Target, an archaeal protein containing a dihydroneopterin aldolase/epimerase domain: MLNLTTPHLISAISNIGSKEWSTIRLENSIKSIDVGAHDYEKGVEQPVRFDIEVMLNEAKKPKNDDLGEILDYEFLHDAVEKNISSRNSLLETIASNILVEILEPEKVIAVVVCITKLSPEGFDGAFGCTLVRLKPNFLT

Starting binder, an 84-residue minibinder: SKEELIERLKELLEELMDQSEWDSSIVRNAQVAGTLIFALENSEENADEDLSFRTHYRQNKKGVTFSVYDADNNEVTYKFPKKQ

This is the structural model for those sequences.
Amino acid sequence: MLNLTTPHLISAISNIGSKEWSTIRLENSIKSIDVGAHDYEKGVEQPVRFDIEVMLNEAKKPKNDDLGEILDYEFLHDAVEKNISSRNSLLETIASNILVEILEPEKVIAVVVCITKLSPEGFDGAFGCTLVRLKPNFLT
Amino acid sequence: SKEELIERLKELLEELMDQSEWDSSIVRNAQVAGTLIFALENSEENADEDLSFRTHYRQNKKGVTFSVYDADNNEVTYKFPKKQ
């Protein structure tokens, strides 16, 4: 059921839980943005990767991005663009604001927002945060 | 069952991190798996409200560490050292 190549873990898990939901995803969306709490980060754009997975409370029908429904991409893309238009100190602030927008539709039952600094100064790897919101009946 | 799902998630997390290289998609899936394990183990039967979690992670040449926090700042930490 679950495997290492599954790019949208929440969707795979919900199928194990015997409910079928629609999903939409934004993967590997890299933006150059001004973010960070350190003085050396202020006024300097850095590459930040956004990955978002959303599960919708709908009958299993062709509404996910696997069937070419383009409007689902715009929903997630617009949420990111609205919330990176001004500077933030914390990745969590950006992620929280994106999460709030994505949760506005009643049909959204689970959201994962993952934000990664790809080139953090003085660090030889990656640094990031992930916010997860699960509606009360997601695991039933 | 909930317990079966938790066990499957733990197996997935181990498989994801039992590799010589960790690209960003592997680490992302590991964070999600760790978050879901924490959620399932700690949110049973009281979920009248949305469940919120945040994860902070660090990846470097020594390995990957991430911590999952719930809304009350309860924490679980996962550490995956790179092979010596």
């Amino acid at each position: 059921m679950l495997n290492l190549t599954t790019p949208h873990l929440i969707s795979a898990i919900s199928n194990i839980g015997s409910k079928e939901w629609s999903t939409i995803r934004l993967e590997n969306s890299i933006k150059s943005i001004d973010v960070g709490a350190h003085d050396y980060e202020k006024g300097v754009e850095q590459p930040v990767r956004f990955d978002i997975e959303v599960m919708l409370n709908e009958a299993k029908k062709p509404k996910n991005d696997d069937l070419g429904e383009i409007l689902d991409y715009e929903f997630l893309h617009d949420a990111v663009e609205k919330n990176i238009s001004s500077r933030n100190s914390l990745l969590e602030t950006i992620a929280s604001n994106i999460l709030v927008e994505i949760l506005e539709p009643e049909k959204v039952i689970a959201v994962v927002v993952c934000i990664t600094k790809l080139s953090p100064e003085g660090f030889d790897g990656a640094f990031g945060c992930t916010l997860v919101r699960l509606k009360p009946n997601f695991l039933t | 069952s909930k317990e079966e799902l938790i066990e499957r998630l733990k197996e997935l997390l181990e498989e994801l991190m039992d590799q010589s290289e960790w690209d960003s998609s592997i680490v992302r899936n590991a964070q999600v798996a760790g978050t879901l394990i924490f959620a399932l183990e700690n949110s049973e039967e009281n979920a009248d409200e949305d469940l919120s979690f945040r994860t902070h992670y660090r990846q470097n040449k020594k390995g990957v560490t991430f911590s999952v926090y719930d809304a009350d700042n309860n924490e679980v930490t996962y550490k995956f050292p790179k092979k010596q």

In the starting model, the binder's first strand (L51 to Q59) paired with a target strand through backbone hydrogen bonds to A126, G128, T130, V132 and L134. The binder's first helix lay against target L2, L4, L9, I13 and I16, while its second helix reached across the target's sheet, near R49, D51 and C114. All structures and binding effects described here were computed, and none were measured.

## Variant 1: Y57W

Binder Y57, on the pairing strand, rested against target A126, F127 and G128 and made a backbone hydrogen bond with G128. The predicted verdict on Y57W was beneficial, and it became the best design so far.

W57 kept the backbone bond and the contacts with F127 and G128, gave up A126, and extended to target C114, T116 and C129. Glycine has no side chain, so G128 probably leaves room on the sheet that the broad indole ring covers better than tyrosine does.

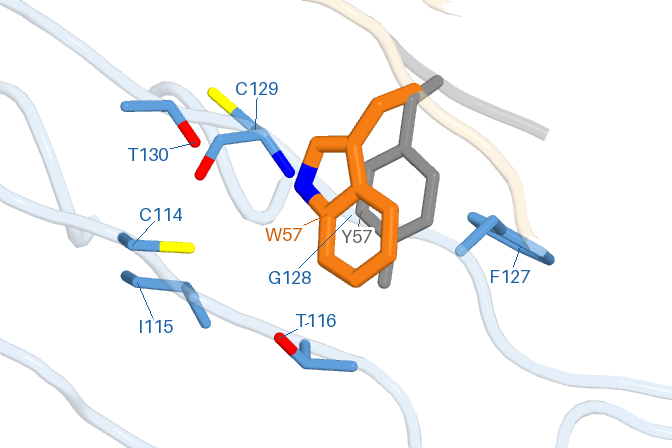
Y57W beside target C114, T116, F127, G128 and C129, with the old side chain in gray, the new one in orange and the target's residues in blue. Dashes in these pictures mark polar contacts in a single prediction; the discussion ignores those that don't recur across predictions.

## Variant 2: Q19L/W57Y

Binder Q19, in a loop, had no lasting contact with the target, while W57 covered the patch around target G128. When Q19L/W57Y was introduced, predicted binding was greatly weakened, and the pair was dropped.

L19 found no partner either, and Y57 retreated to target F127 and G128. The reversion plausibly explains some of the loss, but the contacts do not explain why it was so large.

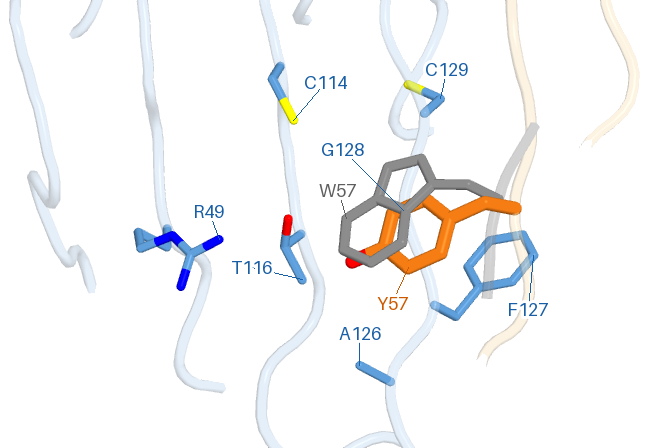
W57Y near target C114, T116, F127, G128 and C129.

## Variant 3: H56N

Binder H56 only grazed target E92 and G128 in the best design so far. The computed outcome of H56N was a loss, so histidine stayed.

N56 brushed the same residues just as lightly. Histidine may suit the neighboring acidic E92 better, but the contacts gave no clear reason.

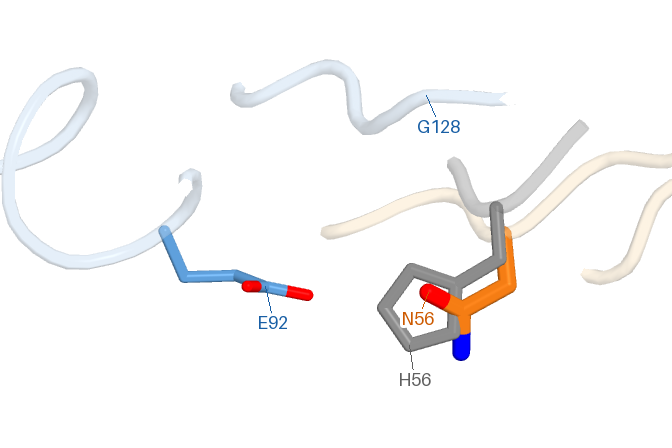
H56N with target E92 and G128.

## Variant 4: L12E/W57Y

Binder L12, in the first helix, leaned on target L2 and L4, and W57 reached across to target C114 and T116. L12E/W57Y impaired predicted binding and was not kept.

E12 made no stable contact, as might be expected of a carboxylate facing leucines. Y57 again lost target C114, T116 and C129. Either substitution could have contributed.

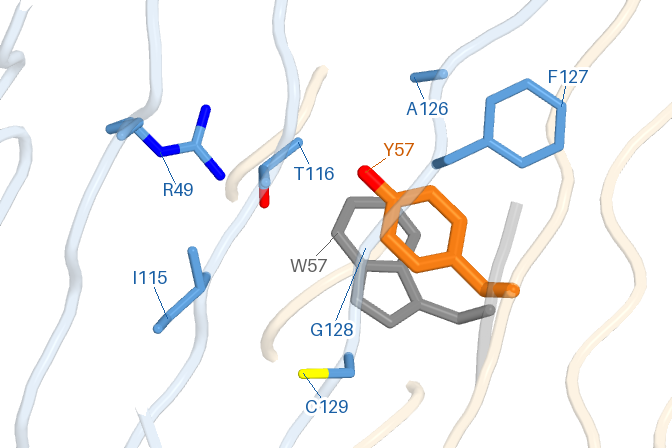
W57Y among target T116, A126, F127, G128 and C129.

## Variant 5: R28K/W57T/R58A

Binder R28, in the second helix, formed salt bridges with target E27, D51 and E53 and touched C114. W57 lay over target G128, and R58 against F123 and F127. The modelled verdict on R28K/W57T/R58A was detrimental, and it was set aside.

K28 still touched target D51 and C114, but lost the salt bridges and sat close to the positive R49. T57 retained only the backbone bond, and A58 hardly reached the target. All three side chains had shrunk, so the loss could not be assigned to one.

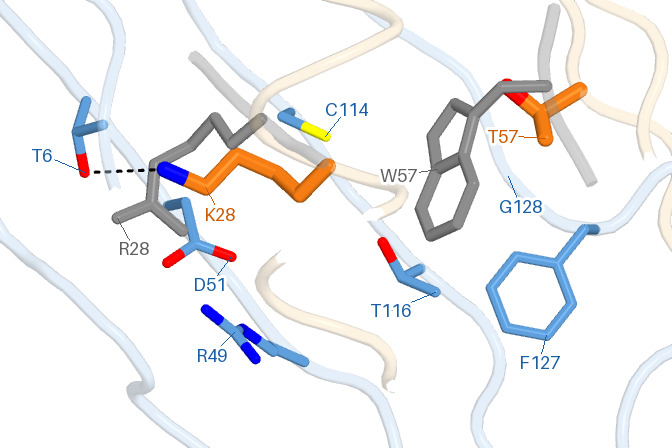
W57T and R28K with target R49, D51, C114, T116, F127 and G128.

## Variant 6: Q59V

Binder Q59 made a backbone hydrogen bond with target A126 at one end of the strand pairing. With Q59V introduced, modelled binding was weakened, and the substitution was not adopted.

V59 kept that bond and added nothing. Valine generally suits strands, and the unchanged contacts left the loss unexplained.

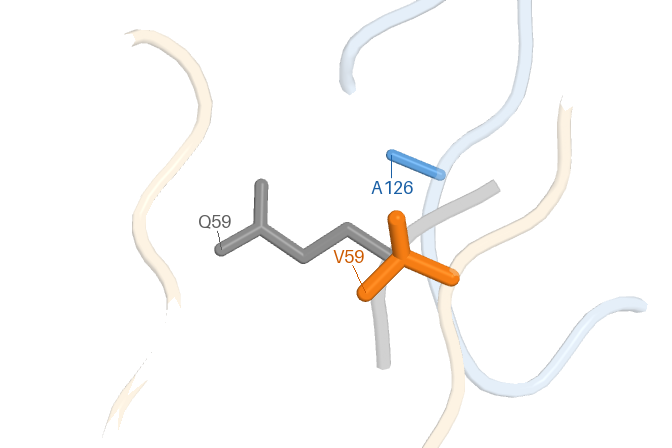
Q59V next to target A126.

## Variant 7: L5K/L12Q/Q59V

In the first helix, binder L5 touched target A12 and I13, and L12 touched target L2 and L4. Q59 was paired with target A126. The predicted outcome of L5K/L12Q/Q59V was an improvement, and all three were carried forward.

K5 lay along target I16 and hydrogen-bonded to the backbone of L139 and T140. Q12 met target L9, V59 now nestled against A126, and W57 gained a hydrogen bond to target T130. Lysine can rest its carbon chain on a hydrophobic surface while its amine reaches backbone carbonyls. Since Q59V alone had been unfavorable, the gain more likely came from the helix substitutions or from the combination.

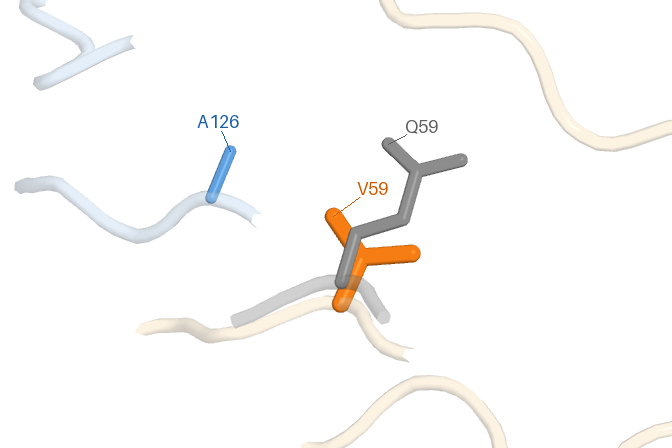
Q59V with target A126.

## Variant 8: K5S

Binder K5 spanned target I16 and the backbone of L139 and T140. K5S severely impaired predicted binding, so lysine was retained.

S5 still touched target I16 and hydrogen-bonded to the backbone of A12, but no longer reached the target's C-terminal end. Further away, W57 lost its contact with target C114 and its side-chain hydrogen bonds to G128 and T130. This single substitution suggested that lysine's reach helps seat the whole binder.

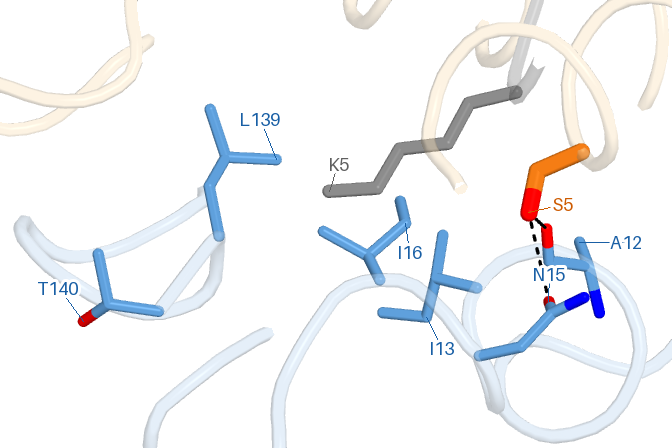
K5S near target A12, I16, L139 and T140.

## Variant 9: R28A/N60L

Binder R28 touched target C114 and formed a salt bridge with D51, despite lying near R49. N60 skimmed target F123, D124 and G125. The computed verdict on R28A/N60L was strongly detrimental, and neither was kept.

A28 retained only target C114, and L60 made slight contact with D124. The bond from K5 to target T140 and the side-chain contact of V59 with A126 also disappeared. Losing the salt bridge was a likely cost, though a leucine beside an aspartate may have added to it.

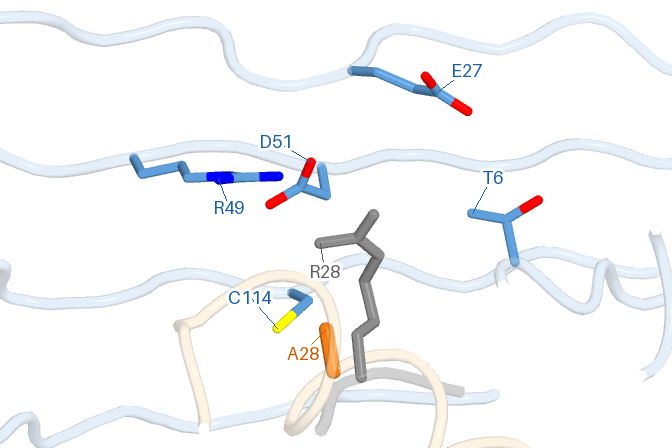
R28A with target E27, R49, D51 and C114.

## Variant 10: Q31M/S43N/K61R

Binder Q31 hydrogen-bonded to target T130, S43 grazed L139, and K61 formed a salt bridge with D124. When Q31M/S43N/K61R was introduced, predicted binding was essentially unchanged, and the best design so far stood.

M31 lost the hydrogen bond and N43 had no persistent contact, while R61 preserved the salt bridge and lay more closely against target D124. Binder E45 and A47 picked up contacts near the target's C-terminus. Gains and losses may have cancelled, or these positions may matter little.

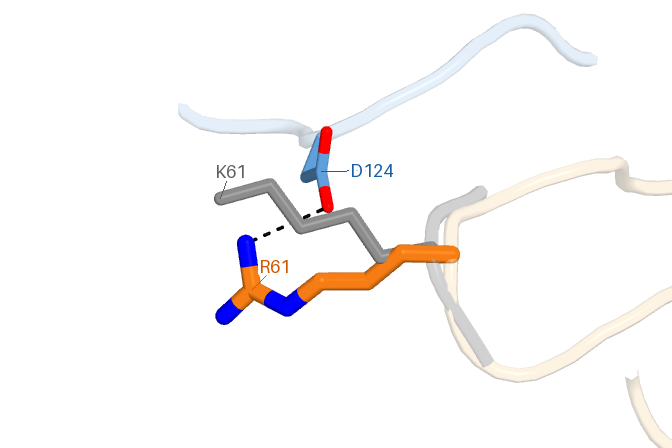
K61R beside target D124.

## Variant 11: L40V/W57S

Binder L40 rested on target L139. W57 covered the patch from target C114 and T116 to F127, G128 and C129, and hydrogen-bonded to T130. The modelled outcome of L40V/W57S was a large loss, and the variant was discarded.

V40 still touched target L139, whereas S57 kept only the backbone bond with G128. The uncovered patch was the likelier cause, in line with the other replacements of W57, although L40V was not tested alone.

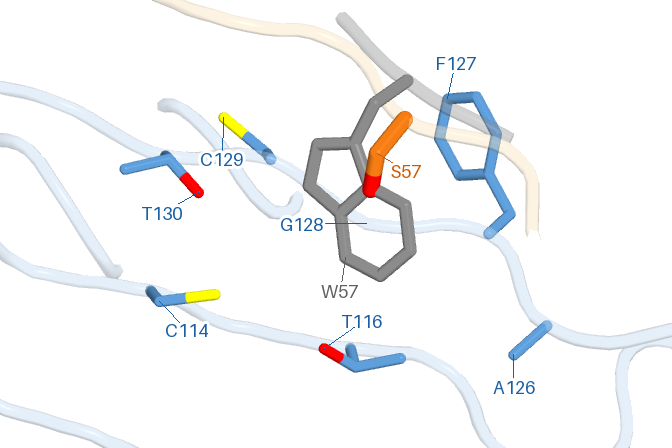
W57S with target C114, T116, F127, G128, C129 and T130.

## Variant 12: Q12Y/R28K/L51F

Binder Q12 touched target L9, R28 was salt-bridged to D51, and L51 paired with L134 while leaning on L139. Q12Y/R28K/L51F impaired computed binding and was not carried forward.

Both aromatic rings widened their contacts: Y12 added target L2 and L4, and F51 added the L134 side chain and P136. K28, however, lost the salt bridge and scarcely reached target D51. That may have outweighed the extra hydrophobic contact, or the rings themselves may have fitted poorly.

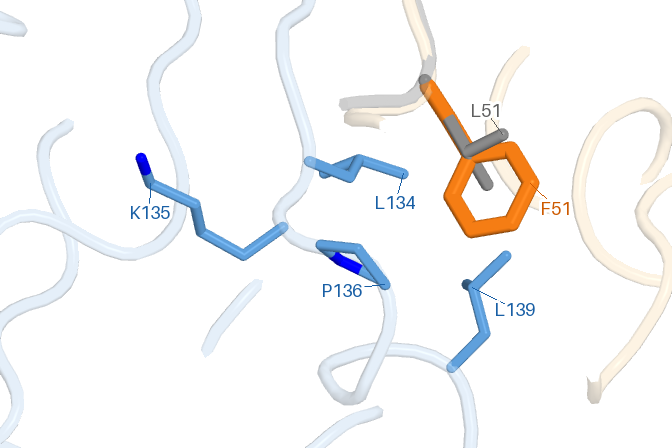
L51F among target L134, K135, P136 and L139.

## Variant 13: D48K/T55V

Binder D48, in a loop, lightly touched target P136, and T55 made a backbone hydrogen bond with T130. The predicted verdict on D48K/T55V was beneficial, and both joined the best design so far.

K48 remained at the margin of the interface. V55 kept the backbone bond and added side-chain contact with target T130. Swapping threonine's hydroxyl for a methyl may suit a covered position on the sheet, but an effect of the charge reversal at 48 could not be excluded.

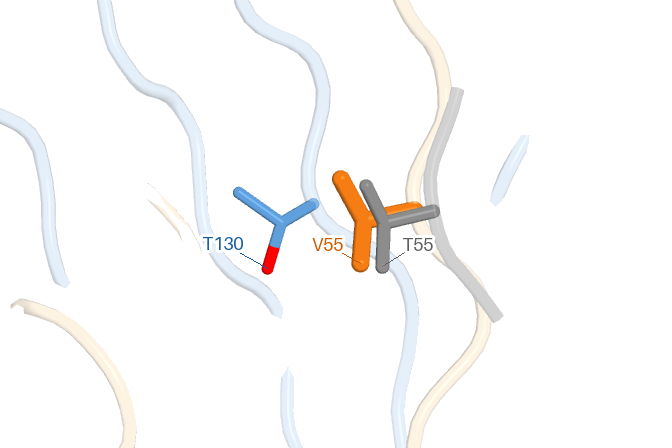
T55V next to target T130.

## Variant 14: R8F/S52L

Binder R8 hydrogen-bonded to the backbone of target A12, and S52 to target R133. With R8F/S52L introduced, modelled binding improved, and both were kept.

F8 settled on target A12 and I13, while L52 only brushed L99, V132 and R133. Elsewhere, binder K5 gained a bond to the backbone of target F138, R28 reached V112, and L36 reached L134. A ring on the nonpolar face of the target helix was a plausible source of the gain, though the two substitutions were not separated.

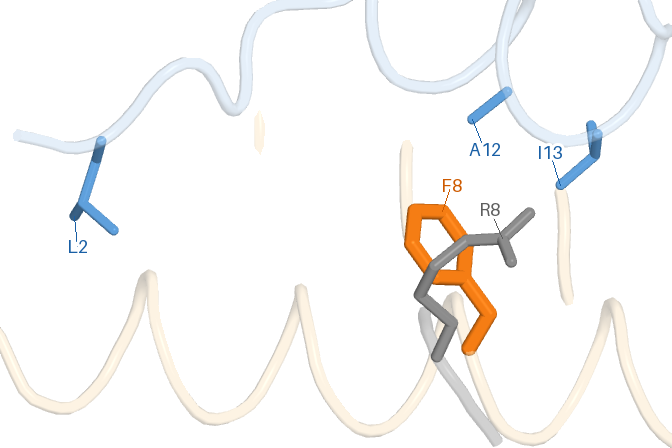
R8F with target L2, A12 and I13.

## Variant 15: D50E/R58A

Binder D50 formed salt bridges with target R133 and K135, and R58 lay against F123 and F127. The computed outcome of D50E/R58A was no appreciable change, and it was not adopted.

E50 kept the bridge to target R133, lost K135, touched P136 and approached the like-charged E104. A58 retained only target F123. Both positions appeared tolerant, which suggested that R58A had not been the main cost in variant 5.

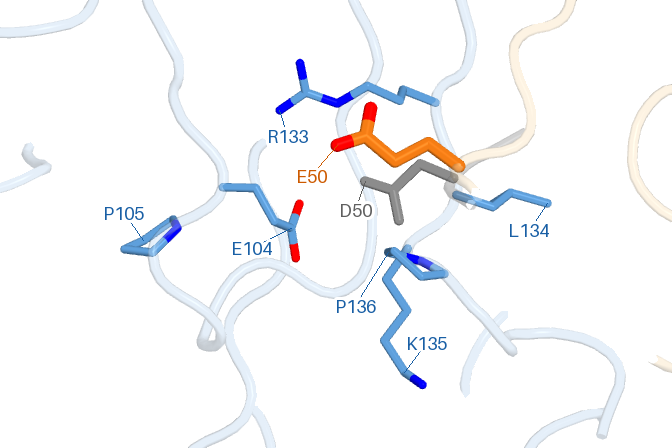
D50E near target E104, R133, K135 and P136.

## Variant 16: L51D

Binder L51 paired with the backbone of target L134 and rested against P136. L51D impaired predicted binding, so leucine stayed.

D51 of the binder kept the backbone bond but lost target P136. Binder K5, L36 and A39 all lost their contacts with target F138. A carboxylate probably fits badly in this hydrophobic corner and loosens the packing around it.

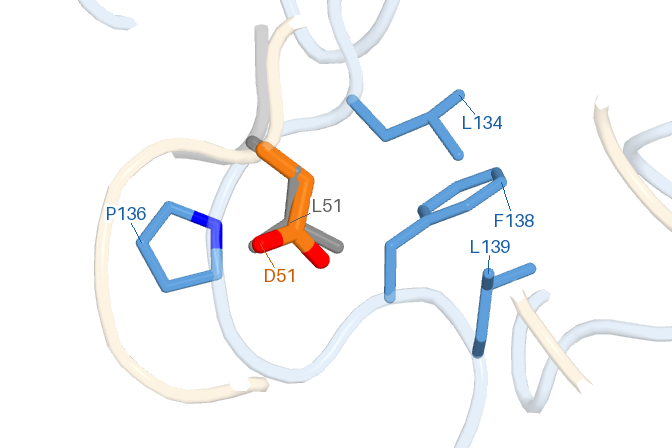
L51D with target L134, P136, F138 and L139.

## The best design

Variant 14 was the best overall and was predicted to bind far better than the start, with a confidently modelled interface. It carried L5K/R8F/L12Q/D48K/S52L/T55V/Y57W/Q59V.

Its sequence: SKEEKIEFLKEQLEELMDQSEWDSSIVRNAQVAGTLIFALENSEENAKEDLLFRVHWRVNKKGVTFSVYDADNNEVTYKFPKKQ

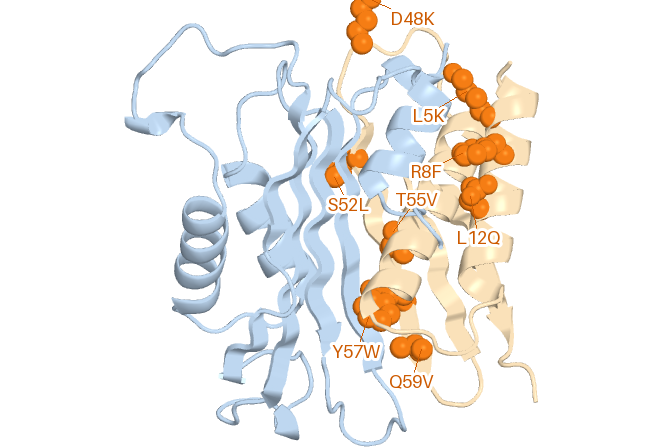
The whole final complex, with the target in pale blue, the binder in pale orange and the side chains that differ from the start as orange spheres.

## What the target wants

The predictions favored a binder strand paired with target A126 to L134, with tryptophan at binder position 57 covering G128 and reaching C114 and T116. They also favored lysine at binder position 5, long enough to hydrogen-bond to the target's C-terminal backbone. Single substitutions supported both choices, along with histidine over asparagine at 56 and leucine over aspartate at 51.

Evidence from combined substitutions was less direct. It favored arginine at binder position 28 facing target D51, phenylalanine at 8 against target A12 and I13, and valine at 55 against target T130. Binder positions 31, 43, 50, 58 and 61 seemed to tolerate the changes tried.

The modelled results argued against smaller side chains at binder positions 5, 57 and probably 28, and against acidic residues facing hydrophobic surfaces, at 51 and possibly 12. Extra contacts alone did not ensure a predicted gain, and Q59V, unfavorable by itself, was retained only as part of a combination.